Scientist: The target is a phage protein from Bacillota: MLKQKTVKINGKEFTIQRIPFKSYMDMIDRHSNKYGILMKSPYIEELFKHCVINPKIKMSDFDDDFETAGKLVNEIESFLQTKVNPSSSEKESKE

The starting binder is a nanobody, numbered sequentially along its chain: QVQLVESGGGLVQPGGSLRLSCAASGFILIFYAVNWYRQVPGQGLEWVTSIRLTGITNYADSVKGRFTVSRDNPKSTVSLQMNSLKPEDTGVYYCMARSAGLSSDGHWGQGTQVTVSS

In silico complex, binder last:
């Protein structure tokens, strides 16, 4: 089971999950042009689909709340790019 | 300190070779796409090559087949092997590290001079 955590953003809770390292690298390169410039919309859409477990969301859910969407992406990217403890089994039930 | 530093420039005769290096410190290069640009005298910046996170490379037509970009993530370096150099390759070469995620952060090196002349 991939590691998960719960974050609270502007009063809303999200359960986010890591994905395999290769999958994340491939996701970035798949949505980048030859200069390495990211196509933001398809990247964020795929990130939400694979990394946000609960609640189920889509980008249009944030049409009135750009700040929450931006903070959520930052939380996901930080979670994917940091080392997790080997004993993270204590996070079986997510808060 | 966040730094990106080029090295390996110099004076070389036409047909010669140089190997440029771009070394990162203070940040993790593995999450960055890296581009090489060159400033040719009297012209704007010209994109030369890129290497993305998984090692996918792209080259400008003017250098394709002569230049090879590579990355060494454990050493936090990117290298540009330049073969069959021509006078029109003369310029200041810059590496630029572009963040992979939504961050708009990029890091530029100071540049290294390459001069191809008889």
């Amino acid at each position: 089971m991939l590691k998960q955590k719960t974050v609270k953003i502007n009063g809303k809770e999200f359960t986010i999950q890591r994905i395999p390292f290769k999958s994340y690298m491939d996701m970035i390169d798949r949505h980048s042009n030859k200069y390495g410039i990211l196509m933001k919309s398809p990247y964020i859409e795929e990130l939400f689909k694979h990394c946000v477990i609960n609640p189920k969301i889509k980008m249009s859910d944030f049409d009135d709340d750009f700040e929450t969407a931006g903070k959520l992406v930052n939380e996901i990217e930080s979670f994917l790019q940091t080392k997790v403890n080997p004993s993270s089994s204590e996070k079986e039930s997510k808060e | 300190q966040v730094q990106l530093v080029e090295s390996g420039g110099g004076l070389v005769q036409p047909g010669g070779s140089l190997r440029l290096s771009c070394a990162a410190s203070g940040f993790i290069l593995i999450f960055y796409a890296v581009n090489w640009y060159r400033q040719v005298p009297g012209q704007g910046l010209e994109w030369v090559t890129s290497i993305r996170l998984t090692g996918i490379t792209n080259y400008a037509d003017s250098v394709k087949g002569r230049f090879t970009v590579s990355r060494d993530n454990p050493k936090s370096t990117v290298s540009l092997q330049m073969n069959s150099l021509k006078p029109e390759d003369t310029g200041v070469y810059y590496c630029m590290a572009r963040s992979a995620g939504l961050s708009s952060d990029g890091h530029w090196g100071q540049g290294t001079q390459v001069t191809v002349s008889s």

Where does it sit?

Colleague: Against the target's helices and a loop spanning S32 to L38. All structures and binding effects here come from prediction, with no laboratory measurement behind them.

Scientist: Binder N58, in CDR2, rests against target K34. Would you expect N58Q to loosen the hold?

Colleague: Yes, the predicted hold loosens greatly, and no reliable pose emerges. Glutamine keeps the amide, so its extra length may be the problem.

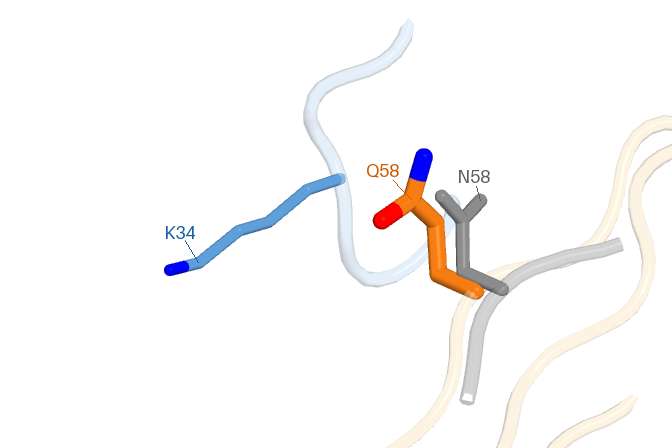
N58Q beside target K34, with the old side chain gray, the new one orange and the target blue. In every panel, a dashed line is a polar contact in that particular model; the text follows the consensus of the predictions, so the two can differ.

Scientist: Binder R52, in CDR2, hydrogen-bonds to the backbone of target D29, S32 and N33 and touches G36. How would R52Y change engagement?

Colleague: It sharply weakens predicted engagement, leaving the binder's placement uncertain. Tyrosine probably cannot replace arginine's spread of hydrogen-bond donors.

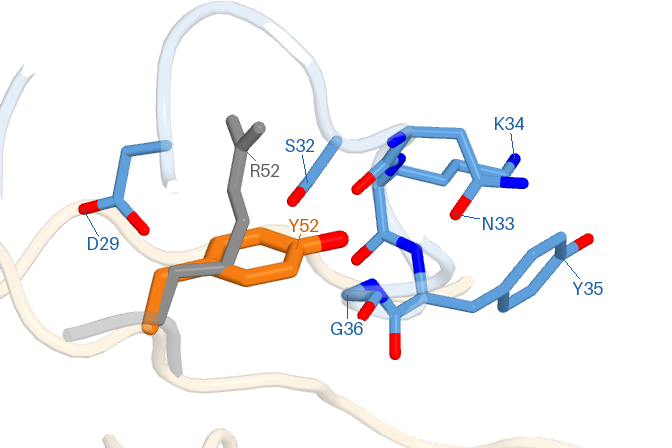
R52Y overlaid on the earlier pose, with target D29 and S32 through G36.

Scientist: Binder S50, in CDR2, hydrogen-bonds to target K34's backbone. Is S50L worse at binding than the template, our best design so far?

Colleague: Yes, it is predicted to be worse. Leucine meets target K34, Y35 and G36 but loses the hydrogen bond. Binder W47 loses target K34, and binder R52 trades packing against G36 for D29, suggesting that the bulk disturbs its neighbours.

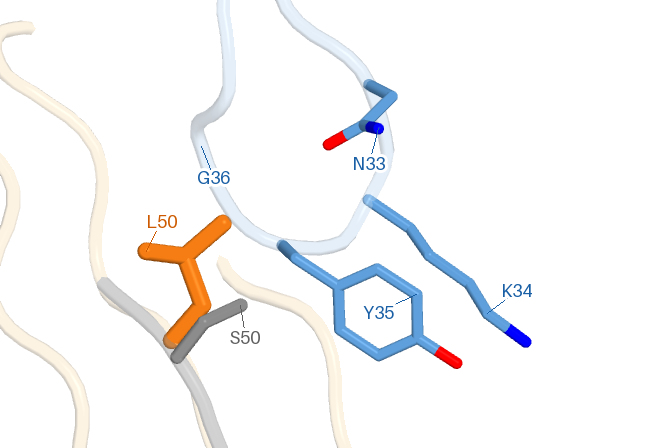
S50L with target N33, K34, Y35 and G36.

Scientist: Binder G106, in CDR3, has no steady target contact. With G106E, would binding get stronger?

Colleague: Yes, predicted binding strengthens, and G106E joins the template. Glutamate makes no lasting contact either, so the contacts don't explain the gain.

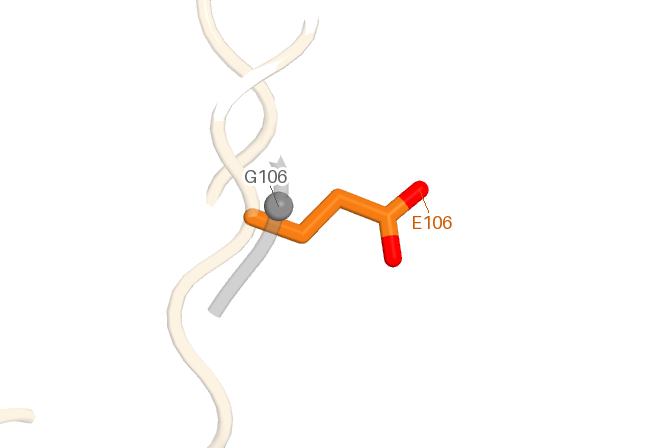
G106E, with no target residue near enough to draw.

Scientist: Binder G55, in CDR2, only grazes target D29. Will the target be bound less tightly after G55N?

Colleague: No, about equally tightly in the prediction, so the template keeps glycine. Asparagine finds no consistent partner, which may be why little changes.

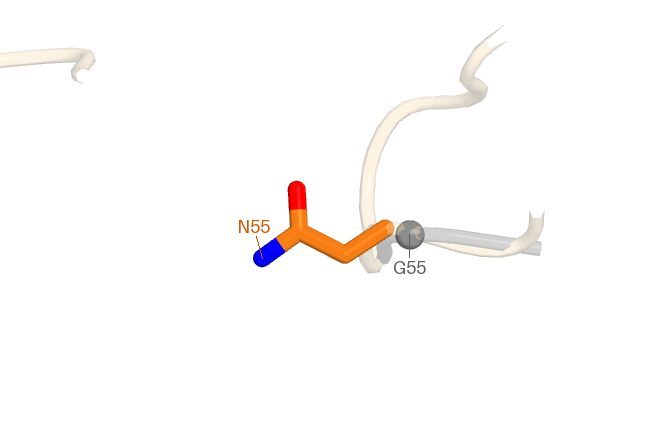
G55N, with no target residue near enough to draw.

Scientist: In this template, binder R52 bonds to the backbone of target D29 and S32 and lies against D29, N33 and G36. What does R52T do to the strength of the complex?

Colleague: It weakens the modelled complex. Threonine hydrogen-bonds to target D29, but the loop contacts vanish, and binder I56 loses D29. Threonine seems too short to span helix and loop.

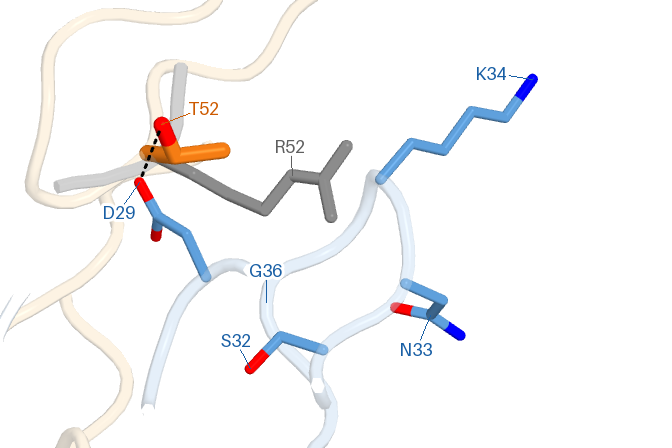
R52T with target D29, S32, N33, K34 and G36.

Scientist: Binder G101, in CDR3, brushes target L38, Y43 and E77. Would you expect G101M to loosen the hold?

Colleague: Yes, the computed hold loosens, although methionine reaches target Y24, I28, E77 and Q81. Perhaps it covers the polar E77 and Q81 without offering good hydrogen bonds in return.

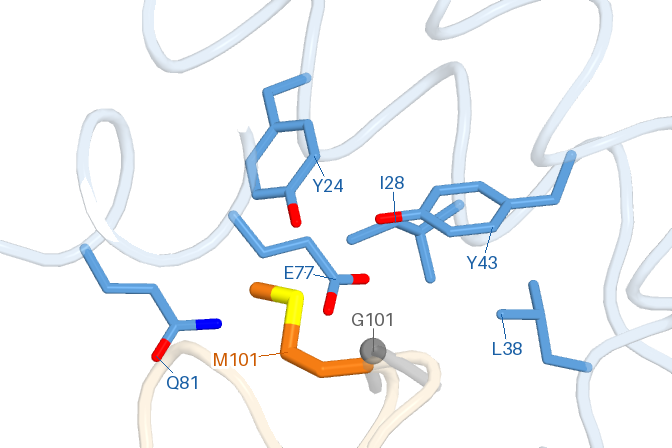
G101M with target Y24, I28, L38, Y43, E77 and Q81.

Scientist: In CDR2, binder L53 nestles against target M25 and I28 while its backbone bonds to D29, which binder G55 skims. How would L53M/G55Y change engagement?

Colleague: Predicted engagement becomes much weaker, with no dependable arrangement. Either losing leucine's branched shape or adding a ring could spoil the fit, and this round cannot separate them.

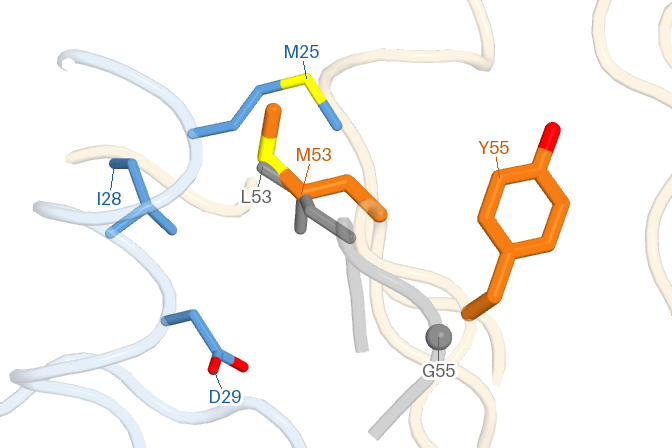
L53M/G55Y with target M25, I28 and D29.

Scientist: L53K changes only that leucine beside target M25 and I28. Is this variant worse than the template?

Colleague: Yes, far worse in predicted binding, and its position is unresolved. Burying a charge against those hydrophobic side chains is probably costly.

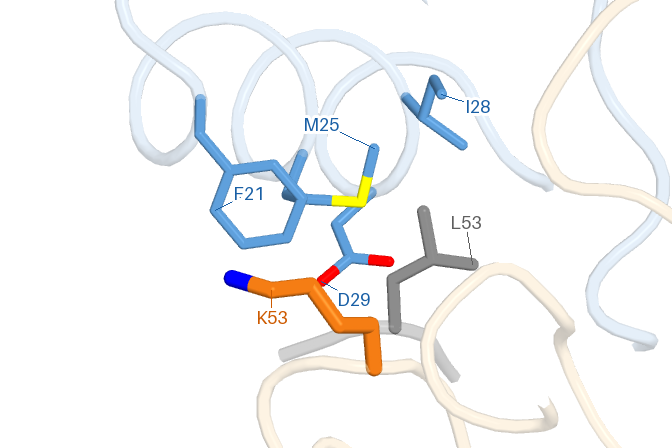
L53K with target F21, M25, I28 and D29.

Scientist: Binder F31, in CDR1, contacts target F21, Y24 and Q81. If the binder carried F31E, would binding get stronger?

Colleague: No, it is expected to weaken instead. Glutamate merely grazes target F21, and binder L102 loses target V73. This aromatic patch apparently suits a ring better than a carboxylate.

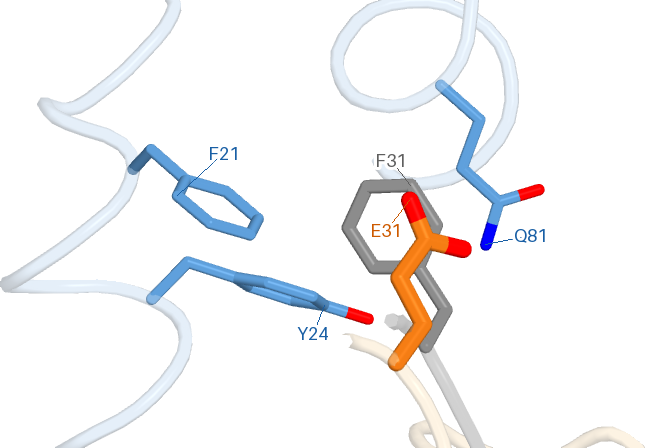
F31E with target F21, Y24 and Q81.

Scientist: Binder T54, in CDR2, touches target M25, D26 and D29, bonding to D29 through both backbone and side chain. Will the target be bound less tightly after T54Y?

Colleague: Yes, much less tightly by prediction, with no trustworthy pose. Threonine holds its hydroxyl close to the backbone, letting both reach the same aspartate. Tyrosine likely overshoots and crowds the helix.

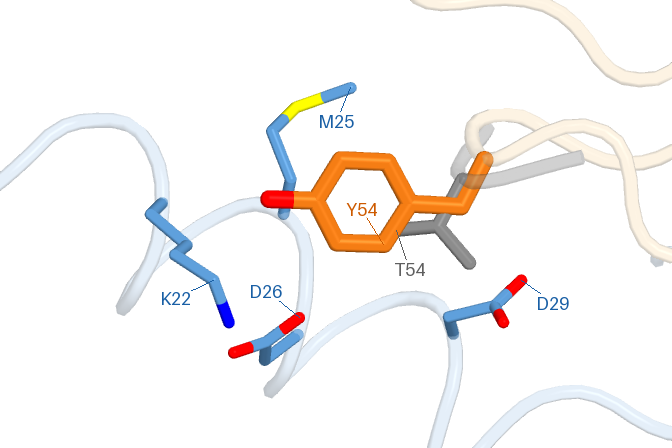
T54Y with target K22, M25, D26 and D29.

Scientist: Back at binder N58, against target K34, what does N58L do to the strength of the complex?

Colleague: It greatly weakens the predicted complex, leaving no clear binding geometry. Leucine is similar in size but nonpolar, while glutamine is polar but longer, so both length and polarity may matter.

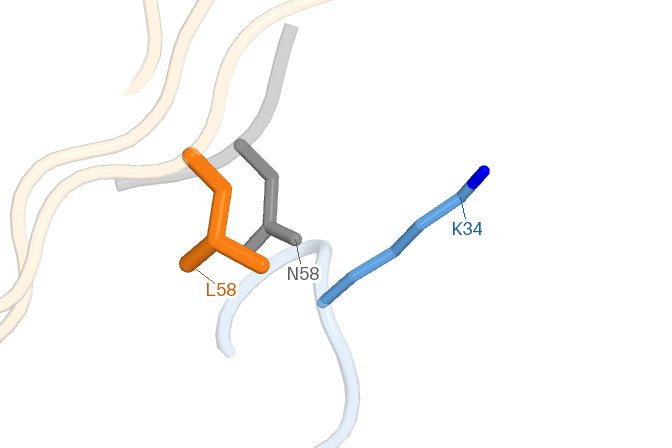
N58L beside target K34.

Scientist: Binder R98, in CDR3, leans on target I37. Would you expect R98H to loosen the hold?

Colleague: Yes, the modelled hold loosens. Histidine still touches I37, and binder A33 gains contact with target G36, so the contacts offer no clear reason.

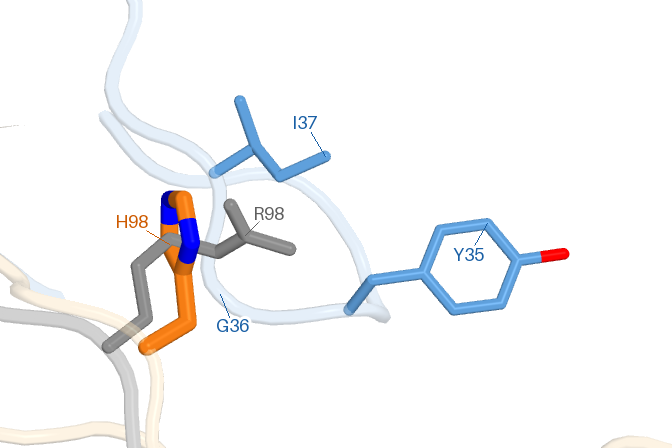
R98H with target Y35, G36 and I37.

Scientist: How would S50Y, replacing the binder serine bonded to target K34's backbone, change engagement?

Colleague: It weakens computed engagement severely, and the binder cannot be placed with confidence. Together with leucine's result, this suggests room for only a small side chain.

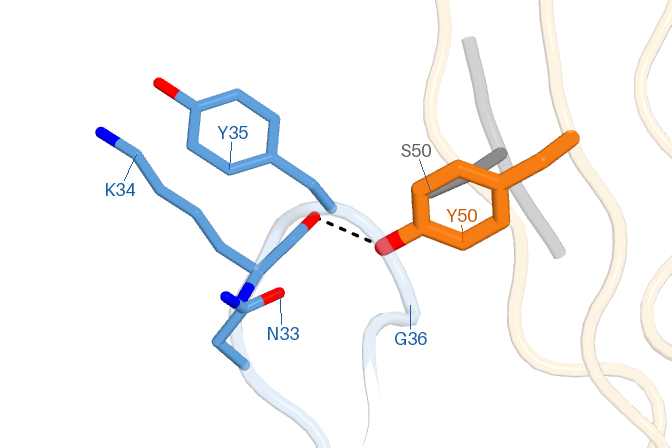
S50Y with target N33, K34, Y35 and G36.

Scientist: L53W puts tryptophan where the binder's leucine meets target M25 and I28. Is it worse at binding than the template?

Colleague: Yes, it is predicted to be far worse, with no settled pose. Hydrophobicity alone seems insufficient, and leucine's size and shape probably count too.

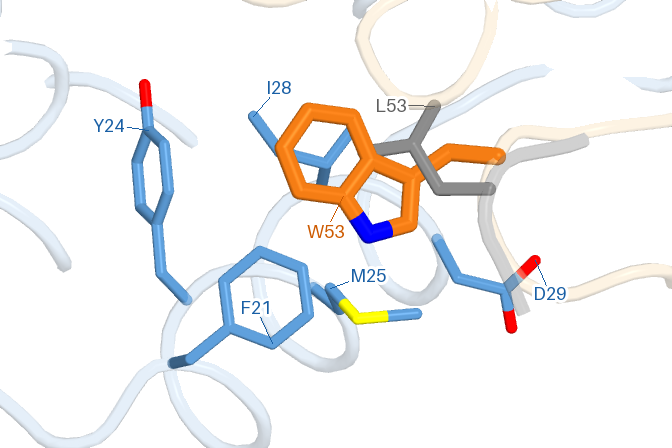
L53W with target F21, Y24, M25, I28 and D29.

Scientist: Binder G101 still lightly touches target L38, Y43 and E77. With G101R, would binding get stronger?

Colleague: Yes, predicted binding strengthens, and G101R joins G106E in the template. Arginine lies along target E77 and Q81 and hydrogen-bonds to Q81. Binder A100's backbone also bonds to Q81, though binder L102 loses target Y43. Methionine is long too, so arginine's advantage likely comes from its positive, hydrogen-bonding tip near polar and acidic residues.

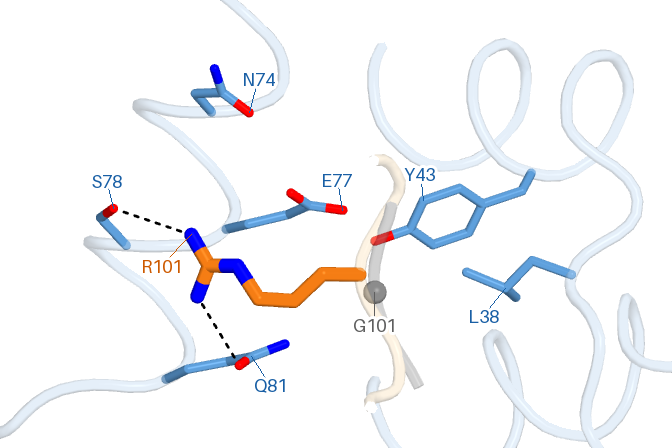
G101R with target L38, Y43, N74, E77, S78 and Q81.

Scientist: Binder I30, in CDR1, touches target F21, while binder D105, in CDR3, has no regular partner on the target. Will the target be bound less tightly after I30V/D105V?

Colleague: No, more tightly in the prediction, and both substitutions enter the template. V30 keeps the F21 contact, V105 makes no steady one, and binder R101 switches its hydrogen bond from target Q81 to N74. Neither substitution can be credited alone, and the contacts leave the cause unclear.

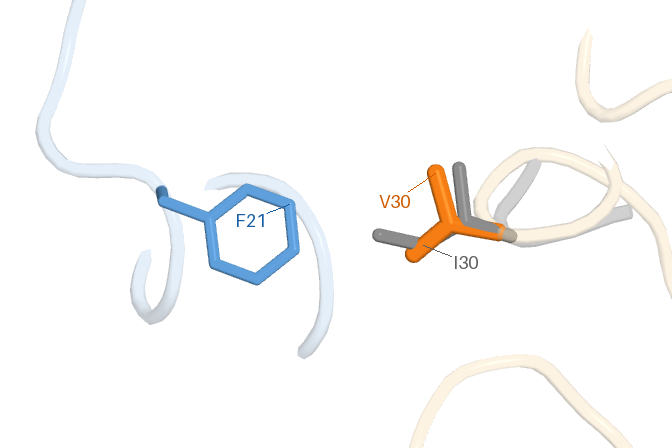
I30V beside target F21.

Scientist: Binder R98 now bonds to target Y35's backbone as well as touching I37. What does R98L do to the strength of the complex?

Colleague: Nothing notable is predicted, so arginine stays. Leucine rests against target G36 and I37, and binder R52 gains a hydrogen bond to target S32. These may offset the lost bond. Given histidine's result, an aliphatic stretch may suit I37 better than a polar ring.

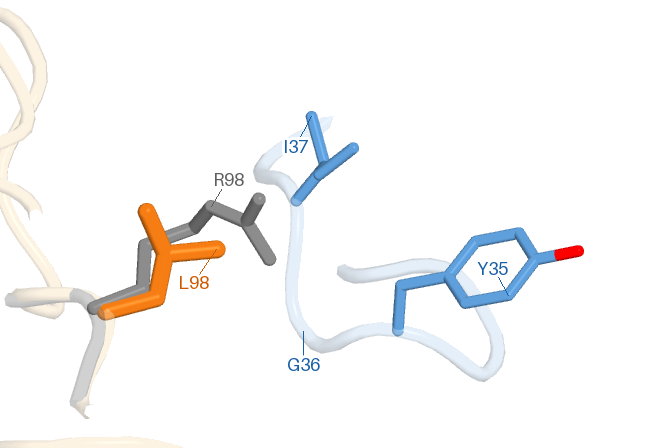
R98L with target Y35, G36 and I37.

Scientist: Which design is best overall?

Colleague: The one carrying I30V/G101R/D105V/G106E, which has a confidently modelled interface and is predicted to bind far better than the start: QVQLVESGGGLVQPGGSLRLSCAASGFILVFYAVNWYRQVPGQGLEWVTSIRLTGITNYADSVKGRFTVSRDNPKSTVSLQMNSLKPEDTGVYYCMARSARLSSVEHWGQGTQVTVSS

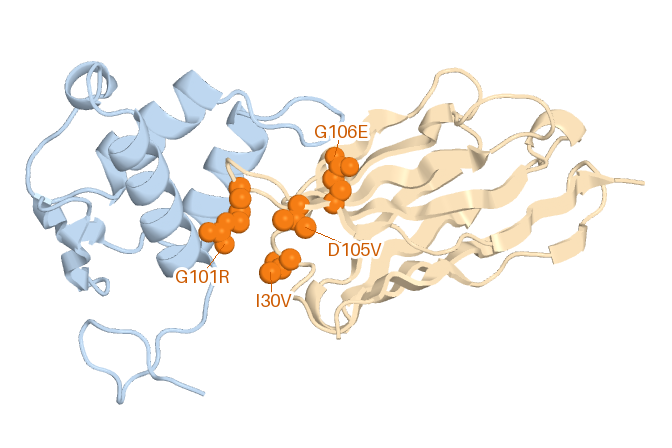
The whole final complex, target pale blue and binder pale orange, with side chains that differ from the start as orange spheres.

Scientist: What does this target want from a binder?

Colleague: The predictions favor hydrophobic side chains against the helices. Binder V30 and F31 cover target F21, with F31 also reaching Y24 and M25. Binder L53 fits target M25 and I28, and binder L102 sits among target K40, Y43, I44 and V73.

Around target D29 and the loop, they favor closely fitted polar groups: binder T54 for D29, binder R52 for the backbone of D29 and S32, and binder S50 and N35 for the backbone of K34 and Y35. Binder N58 and framework W47 flank target K34, while arginine or leucine at binder position 98 suits target I37.

At binder position 101 they favor arginine, which in the final model forms a salt bridge with target E77 and hydrogen-bonds to N74 and S78. They disfavor bulk at binder positions 50, 53 and 54, glutamate at 31, lysine at 53, histidine at 98, methionine at 101, and each replacement tried for R52 and N58.